Reading an antibody interface against a DUF488 family protein

An arginine in a loop of our target, a bacterial DUF488 family protein, meets both chains of an antibody Fv, which together engage its charge, its flank and its hydrogen-bonding groups.

Target: MNIQIKRIYTAPSPSDGTRILVDRLWPRGLKKEDAKIDFWAKDVTPSNELRKWYHEDMEHRWDEFQRRYQNELNEHHEQLEQLRGMMEDKKVTLLTAAKNELRNHVIILKQLLEK

Starting design: VH: EVQLVESGGGLVQPGGSLRLSCAASGFDIEDSVMNWVRQAPGKGLEWVGEINEEFLGITTHYAESVKGRFTISRDDSKNSLYLQMNSLKTEDTAVYYCARLYNSFGDSDDDYLSRLPWGQGTTVTVSS VL: DIVMTQTPLSLSVTPGQPASISCKSSQSLLLGKDDTFLNWVLQKPGQSPQRLIYEVSNRASGVPDRFSGSGSGTDFTLKISRVEAEDVGVYYCMQYLDLTTFGQGTKLEIK

In silico complex, binder last:
Amino acid sequence: MNIQIKRIYTAPSPSDGTRILVDRLWPRGLKKEDAKIDFWAKDVTPSNELRKWYHEDMEHRWDEFQRRYQNELNEHHEQLEQLRGMMEDKKVTLLTAAKNELRNHVIILKQLLEK
Amino acid sequence: EVQLVESGGGLVQPGGSLRLSCAASGFDIEDSVMNWVRQAPGKGLEWVGEINEEFLGITTHYAESVKGRFTISRDDSKNSLYLQMNSLKTEDTAVYYCARLYNSFGDSDDDYLSRLPWGQGTTVTVSS
Amino acid sequence: DIVMTQTPLSLSVTPGQPASISCKSSQSLLLGKDDTFLNWVLQKPGQSPQRLIYEVSNRASGVPDRFSGSGSGTDFTLKISRVEAEDVGVYYCMQYLDLTTFGQGTKLEIK
């Protein structure tokens, strides 16, 4: 699989392939027509409880967040298989508004999807 | 138990400034899209602006009628939302509400917690 | 901007009778296959607004089952199967797809 991650506010590129939003909230201040989102995978985002817990101490909770989010994703097998079907031999770009490009939920999802 | 309480309203002259506060309890405002909505005397509801932070980052958006004059901010340590209003006009006269207007998509637990609170409002009067 | 248009703007109903409020958006509020960005809010006399219906048809906690929402795309309806005295107030539809806008409001009164 060829999976990249971009912030949703970065300009779309023809080389992005299938553009999949992996956030719970639709991007604010960005018109639907400009976002160029092919699929909104909101059902595989972190639970609100997990997100809140992580945001309380993002500096020290990253490792445990990864473990807890992987556990949540294990409960969404059908949704993950739907995503894998969209990715068969295609370029895919996973999109998030998250500012920290090195520590966000989409990194974990990408790793799981590449297994 | 979920509650929003606005304060800081009052009488101000055109061209003046006023800062509204909104104290939240029963939930964390940093986890929500928070909004200001106003209602002029005898009129309907008018959205003023929003602030949010999740993995989306901190962003603000404003209605055209207030853009450049109003600024929304928050203090997460005090669980409080603010509206700084500058260059006030008579047409800004209204009751101002802070509110959570909608849930994040895909979060069914928010439905049971009824986390779409509105405050009771604070009145701003802009008059000579 | 997405404009939300409500009809009627005023409604007078005999207790026990049904009521119906229409809301039309200037653009489709449907995103993808099944996400629709439409809520209903109620403001009772002398009170701040309160939640009523979210995502077209889901009743907020504490809202009686005589309230129902329906619709799709650009056309939405709020129905009250049997109006009661406590239902008086102003009903607003709102969209949150492109920022947020409210309809003009529909005032419900008891005849």
């Amino acid at each position: 699989m060829n999976i990249q991650i971009k912030r949703i506010y970065t300009a779309p590129s023809p080389s992005d392939g299938t553009r999949i939003l992996v956030d719970r909230l639709w991007p604010r201040g960005l018109k639907k027509e400009d976002a160029k989102i092919d699929f909104w995978a909101k059902d595989v985002t972190p639970s609100n409880e997990l997100r809140k817990w992580y945001h309380e101490d993002m500096e020290h909770r990253w490792d445990e967040f990864q473990r807890r989010y992987q556990n949540e994703l294990n409960e969404h097998h059908e949704q993950l298989e739907q995503l894998r079907g969209m990715m068969e031999d295609k370029k895919v770009t996973l999109l998030t508004a998250a500012k920290n490009e090195l520590r966000n939920h989409v990194i974990i999802l990408k790793q799981l999807l590449e297994k | 138990e979920v509650q929003l309480v606005e304060s800081g309203g009052g009488l101000v002259q055109p061209g003046g400034s006023l800062r509204l506060s909104c104290a939240a309890s029963g939930f964390d405002i940093e986890d929500s899209v928070m909004n200001w909505v106003r209602q002029a005397p005898g009129k309907g509801l008018e959205w003023v602006g929003e602030i949010n932070e999740e993995f989306l980052g901190i962003t603000t958006h404003y209605a055209e009628s207030v853009k450049g004059r109003f600024t929304i901010s928050r203090d997460d340590s005090k669980n409080s939302l603010y509206l700084q209003m500058n260059s006030l006009k008579t047409e800004d006269t209204a009751v101002y509400y802070c509110a959570r207007l909608y849930n994040s998509f895909g979060d069914s637990d928010d439905d049971y917690l009824s986390r779409l609170p509105w405050g009771q409002g604070t009145t701003v009067t802009v008059s000579s | 901007d997405i404009v939300m248009t409500q009809t009627p703007l005023s409604l007078s109903v005999t207790p026990g009778q049904p009521a119906s409020i229409s809301c039309k958006s200037s653009q489709s509020l449907l995103l993808g296959k099944d996400d629709t960005f439409l809520n209903w809010v109620l403001q009772k006399p002398g009170q701040s607004p309160q939640r009523l219906i979210y995502e077209v048809s889901n009743r907020a906690s504490g809202v009686p089952d005589r309230f129902s929402g329906s619709g799709s795309g650009t056309d939405f309806t709020l129905k009250i199967s049997r109006v009661e005295a406590e239902d008086v107030g102003v009903y607003y539809c709102m969209q949150y797809l492109d920022l947020t806008t409210f309809g003009q409001g529909t005032k419900l009164e008891i005849k």

Every structure and every change in binding here is computed, with nothing measured in the lab. Numbering runs sequentially along each chain, following no antibody convention.

That arginine is target R28. It pairs with heavy-chain E50, lies against heavy-chain H61 and Y102, and makes backbone hydrogen bonds with light-chain Y96 and L99. We compare each variant with the working design, the best so far, beginning with the starting design.

Assess whether light-chain L30T damages predicted binding.

Result: It does; predicted binding suffers. This CDR-L1 leucine makes a backbone hydrogen bond with target K32, and the variant cannot be placed reliably. Threonine branches next to the backbone and may disturb the loop's shape.

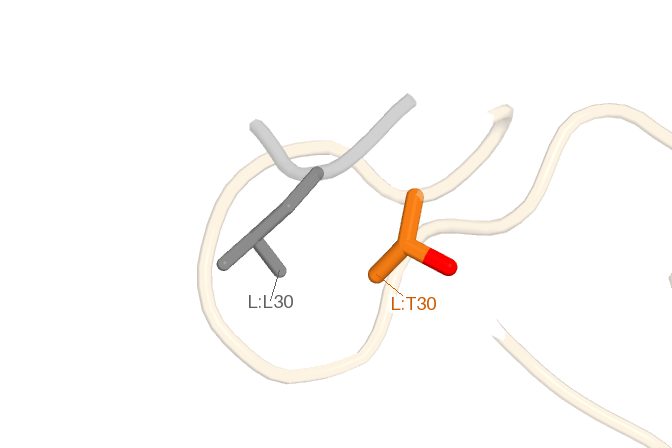
Light-chain L30T, with the old side chain gray and the new one orange; target residues, blue in close-ups, are too distant to appear. Dashes in these pictures mark polar contacts in a single prediction; the text follows the consensus of the predictions, so the two can differ.

After heavy-chain S104A+G106E, is the antibody expected to bind more or less avidly?

Result: Less avidly, the prediction suggests. In CDR-H3, S104 rests against target R24 and G106 only grazes it; afterward, no dependable arrangement emerges. Losing a hydroxyl or a flexible glycine could matter, but we cannot separate the edits.

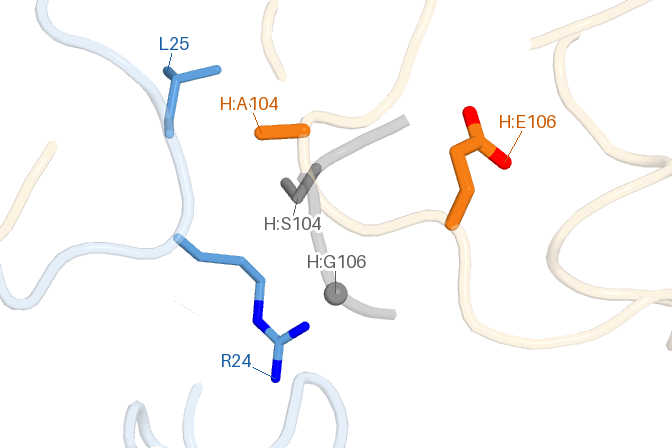
Heavy-chain S104A+G106E, laid onto the earlier design's pose, with target R24 and L25.

Does the heavy-chain F105S variant bind less well than the working design?

Result: No, it is predicted to bind better. Serine keeps this CDR-H3 position's backbone-to-backbone hydrogen bond with target R24 and still touches target W40 and K42, so the ring appears dispensable. Elsewhere, heavy-chain E53 gains a salt bridge to target R51 as heavy-chain D31 loses its own, and heavy-chain D31 and E54 reach target H55. The smaller residue may let the loops settle differently. We carry F105S forward.

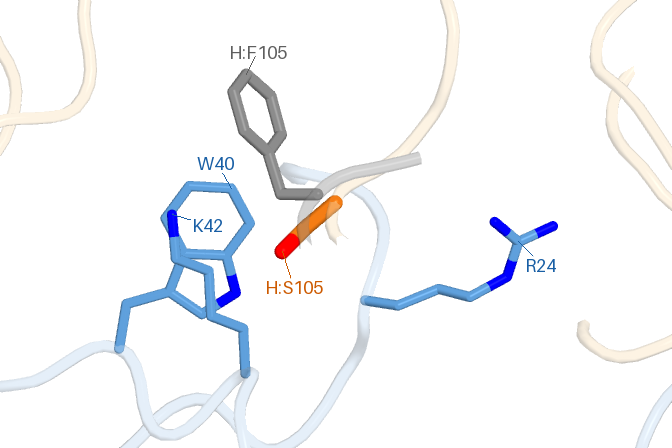
Heavy-chain F105S with target R24, W40 and K42.

What happens to binding if we go with heavy-chain L56D?

Result: Predicted binding gets much weaker. This CDR-H2 leucine nestles against target L25 and A98 while its backbone bonds to that of target K99. With aspartate, the complex has no trustworthy fit, plausibly because burying a charge against nonpolar groups is costly.

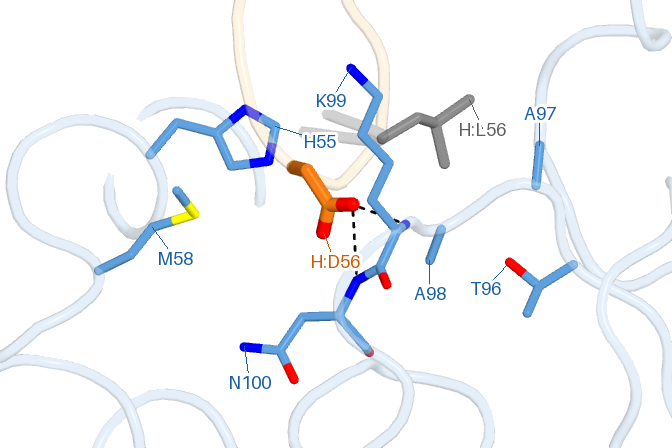
Heavy-chain L56D with target residues including A97, A98 and K99.

True or false: the heavy-chain S104D variant binds less tightly than the working design.

Result: True, it is computed to bind far less tightly. The serine now hydrogen-bonds to target R24, so an acid might seem a natural partner, yet the variant finds no convincing placement. Perhaps aspartate cannot reach a geometry that repays the cost of shedding its water.

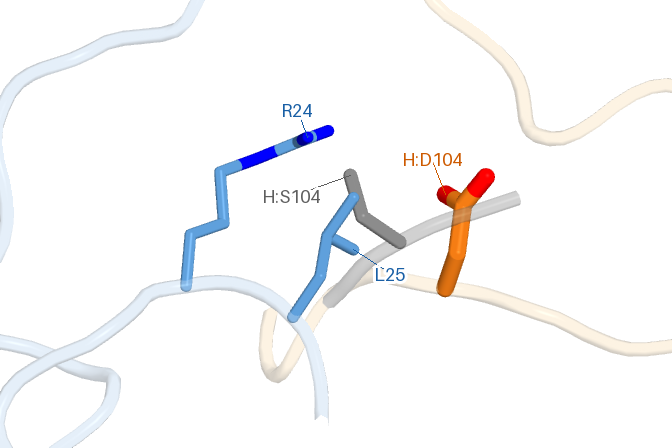
Heavy-chain S104D with target R24 and L25.

Assess whether heavy-chain L56W damages binding.

Result: It does; modelled binding suffers badly. Leucine's fit against target L25 and A98 gives way to an uncertain arrangement. Tryptophan is hydrophobic but much larger, so together with aspartate it suggests that this spot needs both nonpolar character and moderate size.

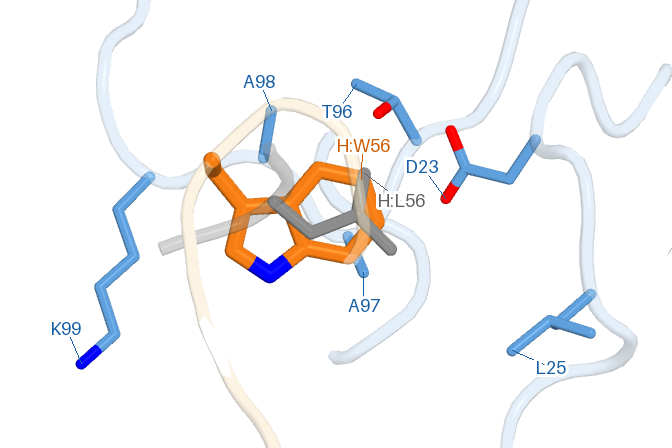
Heavy-chain L56W with target residues including L25, A98 and K99.

After heavy-chain E53M, does the antibody bind more or less avidly?

Result: Far less avidly, by prediction. This CDR-H2 glutamate forms salt bridges with target R24 and R51. Methionine has similar reach but no charge to offer those arginines, which probably explains why no reliable complex emerges.

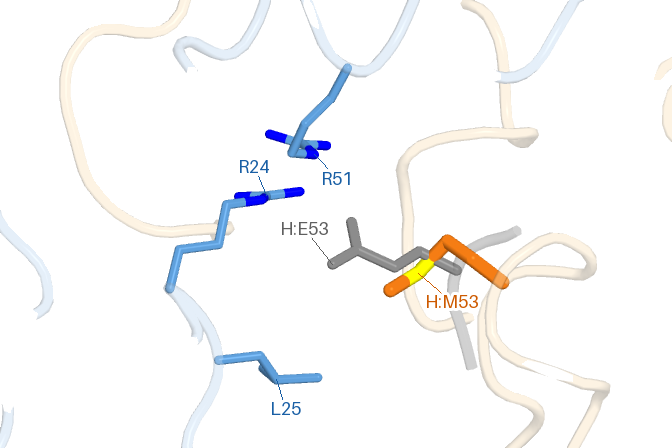
Heavy-chain E53M, laid onto the earlier design's pose, with target R24, L25 and R51.

Does the variant with heavy-chain D107H + light-chain T100Y bind less well than the working design?

Result: Yes, it is predicted to bind far less well. Heavy-chain D107, in CDR-H3, pairs with target R24 and hydrogen-bonds to target N48, while light-chain T100, in CDR-L3, just brushes target R28. The new contacts cannot be read with confidence. The lost acid is a reasonable suspect, though the bulky tyrosine could contribute.

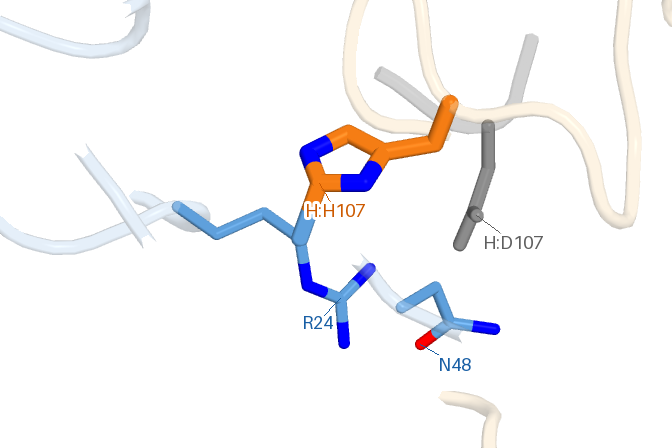
Heavy-chain D107H with target R24 and N48.

What happens to binding if we go with light-chain L99E?

Result: Computed binding weakens sharply. This CDR-L3 leucine makes a backbone hydrogen bond with target R28 and covers target G29; the glutamate variant's position is unresolved. Despite the arginine nearby, the side chain lies against a glycine, where a nonpolar surface probably serves better than a charge.

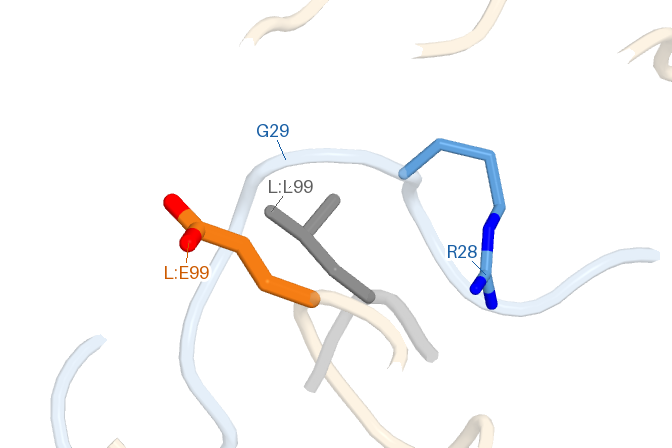
Light-chain L99E with target R28 and G29.

True or false: the heavy-chain N52I variant binds less tightly than the working design.

Result: True, its predicted binding is far weaker. This CDR-H2 asparagine only skims target L25 and R28, yet isoleucine leaves no dependable fit. Such faint contacts do not explain the loss, although a branched side chain might crowd the loop.

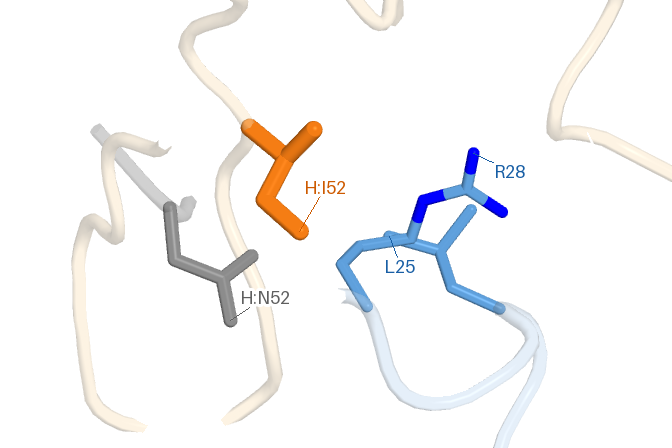
Heavy-chain N52I with target L25 and R28.

Assess whether heavy-chain S104Y damages binding.

Result: It doesn't; predicted binding improves. Tyrosine gives up serine's hydrogen bond to target R24 but lies against both R24 and L25. A broad, uncharged ring may cover this patch in a way that serine, alanine and aspartate cannot. Elsewhere, heavy-chain D28 gains a salt bridge to target K52, while heavy-chain D31 and E54 lose contacts with target H55. S104Y joins the working design.

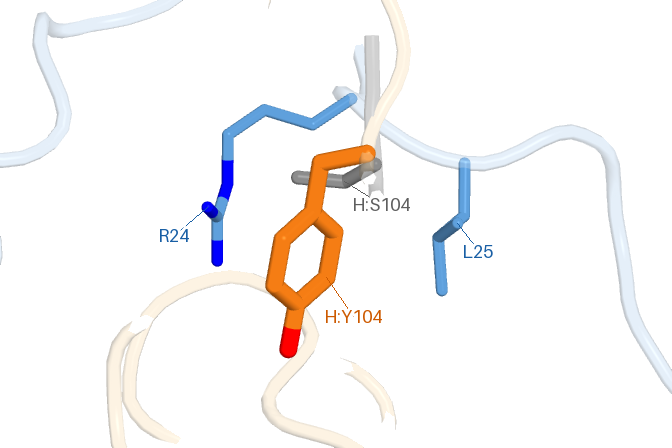
Heavy-chain S104Y with target R24 and L25.

After heavy-chain D111N, does the antibody bind more or less avidly?

Result: Much less avidly, as modelled. This CDR-H3 aspartate has no consistent target contact in the working design, yet its neutral counterpart leaves the complex poorly defined. Direct contacts offer no explanation; the charge may support the loop's shape or attraction to this basic site.

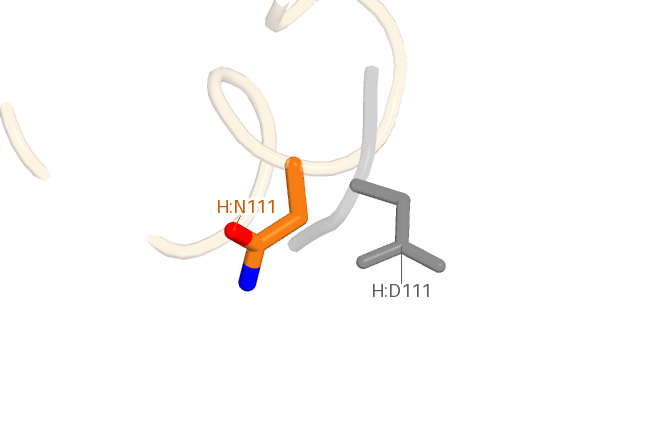
Heavy-chain D111N, with no target residue near enough to be drawn.

Does the heavy-chain N52G+N103G variant bind less well than the working design?

Result: No, it is expected to bind better. Heavy-chain N52 by now leans on target L25, while N103 in CDR-H3 has no steady target partner, and neither glycine has one. Contacts shift in CDR-H1, where heavy-chain E30 and D31 leave target R51 and N48 for H55, and heavy-chain D28 comes near the like charge of target E56. Glycine may give the loops room to adjust, consistent with isoleucine's poor showing at 52, but neither edit can take the credit alone. We keep both.

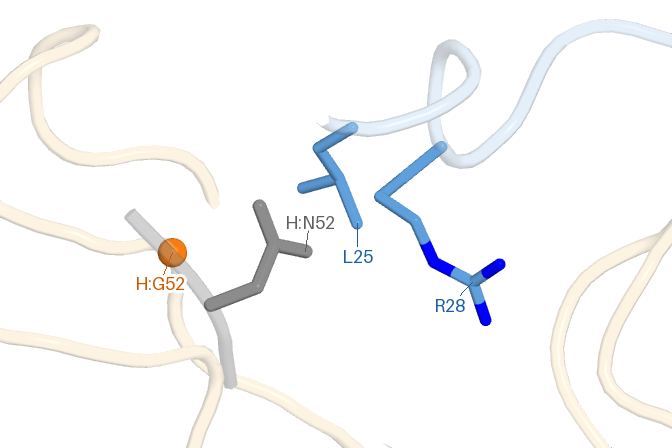
Heavy-chain N52G with target L25 and R28.

What happens to binding if we go with heavy-chain D107L?

Result: Predicted binding falls steeply. Leucine can reproduce neither the salt bridge to target R24 nor the side-chain hydrogen bonding available at target N48, and no credible placement remains. This time the position changes alone, strengthening the inference that its acid matters.

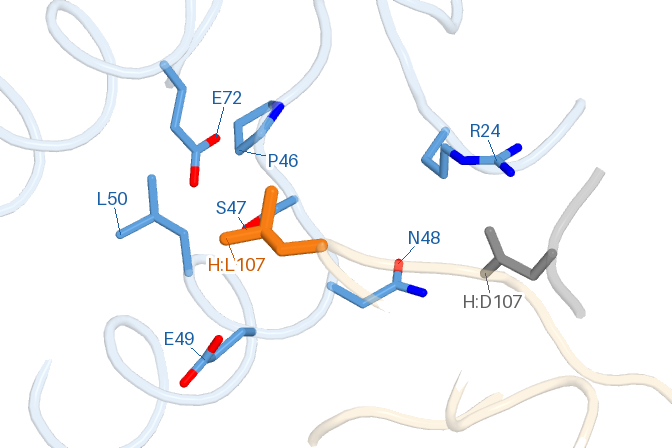
Heavy-chain D107L, laid onto the earlier design's pose, with target residues including R24 and N48.

True or false: the light-chain S28R+D35Q variant binds less tightly than the working design.

Result: True, it is modelled as binding far less tightly. In CDR-L1, S28 scarcely reaches target K32, whereas D35 rests on target W40 and pairs with target K42. The variant's contacts are uncertain. Adding a positive charge and removing a negative one near lysines could both hurt.

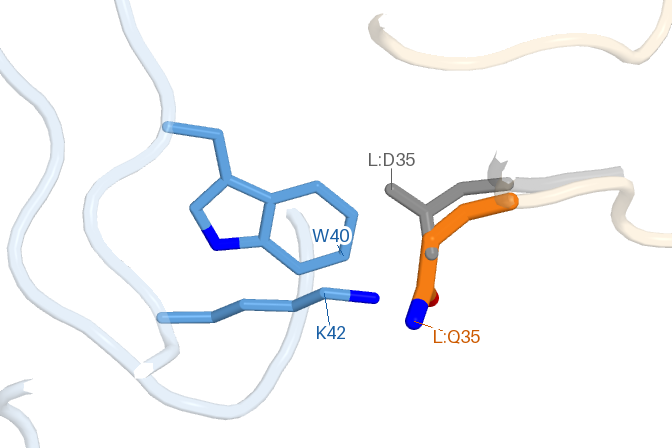
Light-chain D35Q, laid onto the earlier design's pose, with target W40 and K42.

Assess whether light-chain D35F damages binding.

Result: It does; computed binding suffers. Phenylalanine still lies against target W40 but loses the salt bridge to target K42. Heavy-chain S105 also loses its hydrogen bond to that lysine, and heavy-chain D28 its pairing with target K52. An aromatic contact apparently cannot make up for the charge.

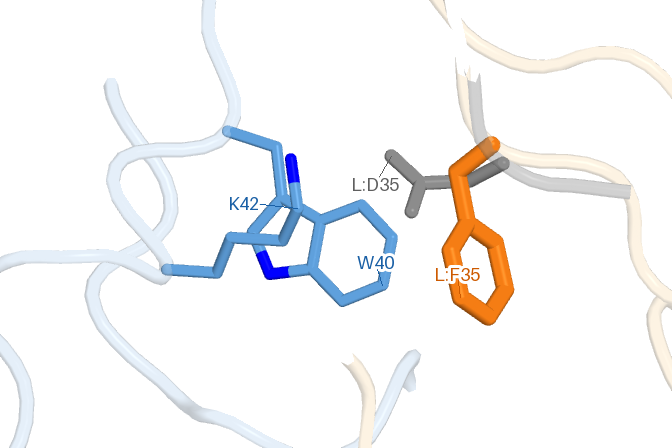
Light-chain D35F with target W40 and K42.

The best design overall carries heavy-chain N52G+N103G+S104Y+F105S, with the light chain unchanged. It is predicted to bind far better than the start, and its modelled interface is moderately confident.

Final design: VH: EVQLVESGGGLVQPGGSLRLSCAASGFDIEDSVMNWVRQAPGKGLEWVGEIGEEFLGITTHYAESVKGRFTISRDDSKNSLYLQMNSLKTEDTAVYYCARLYGYSGDSDDDYLSRLPWGQGTTVTVSS VL: DIVMTQTPLSLSVTPGQPASISCKSSQSLLLGKDDTFLNWVLQKPGQSPQRLIYEVSNRASGVPDRFSGSGSGTDFTLKISRVEAEDVGVYYCMQYLDLTTFGQGTKLEIK

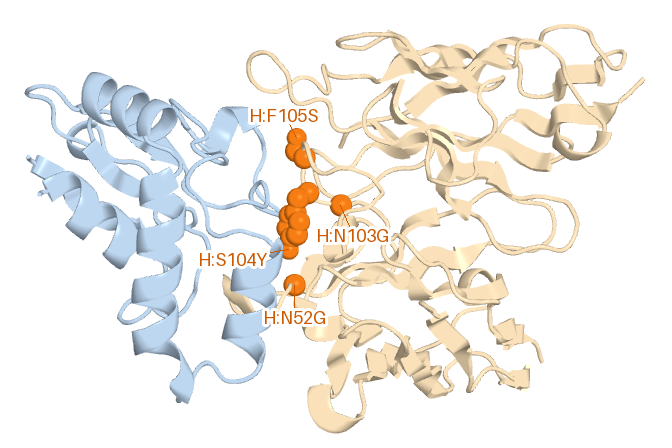
The whole final complex, with the target pale blue, the antibody pale orange and the side chains that differ from the start as orange spheres.

So what does this target want from a binder? The predictions favor acids placed against its basic residues: heavy-chain E53 and D107 near target R24, and light-chain D35 at target K42. They also favor aspartate at heavy-chain 111, which hydrogen-bonds to target N48 in the final complex. Between the charges, they favor leucine-sized nonpolar side chains at heavy-chain 56 and light-chain 99, and keeping leucine at light-chain 30. The heavy-chain loops do best with tyrosine at 104, a small serine at 105, and glycines at 52 and 103, taken as a pair.

Other contacts persist from start to finish, though no variant tests them. Heavy-chain E50, H61 and Y102 surround target R28, heavy-chain F55 meets target Y54 and F65, and light-chain L31 and F37 cover target W26 and W40.

The predictions argue against neutralizing the acids tested here, crowding heavy-chain 52 or 56, and adding acids at heavy-chain 56 or 104 or light-chain 99. A nearby arginine or lysine is not reason enough to add a negative charge; what seems to count is the surface the side chain actually touches.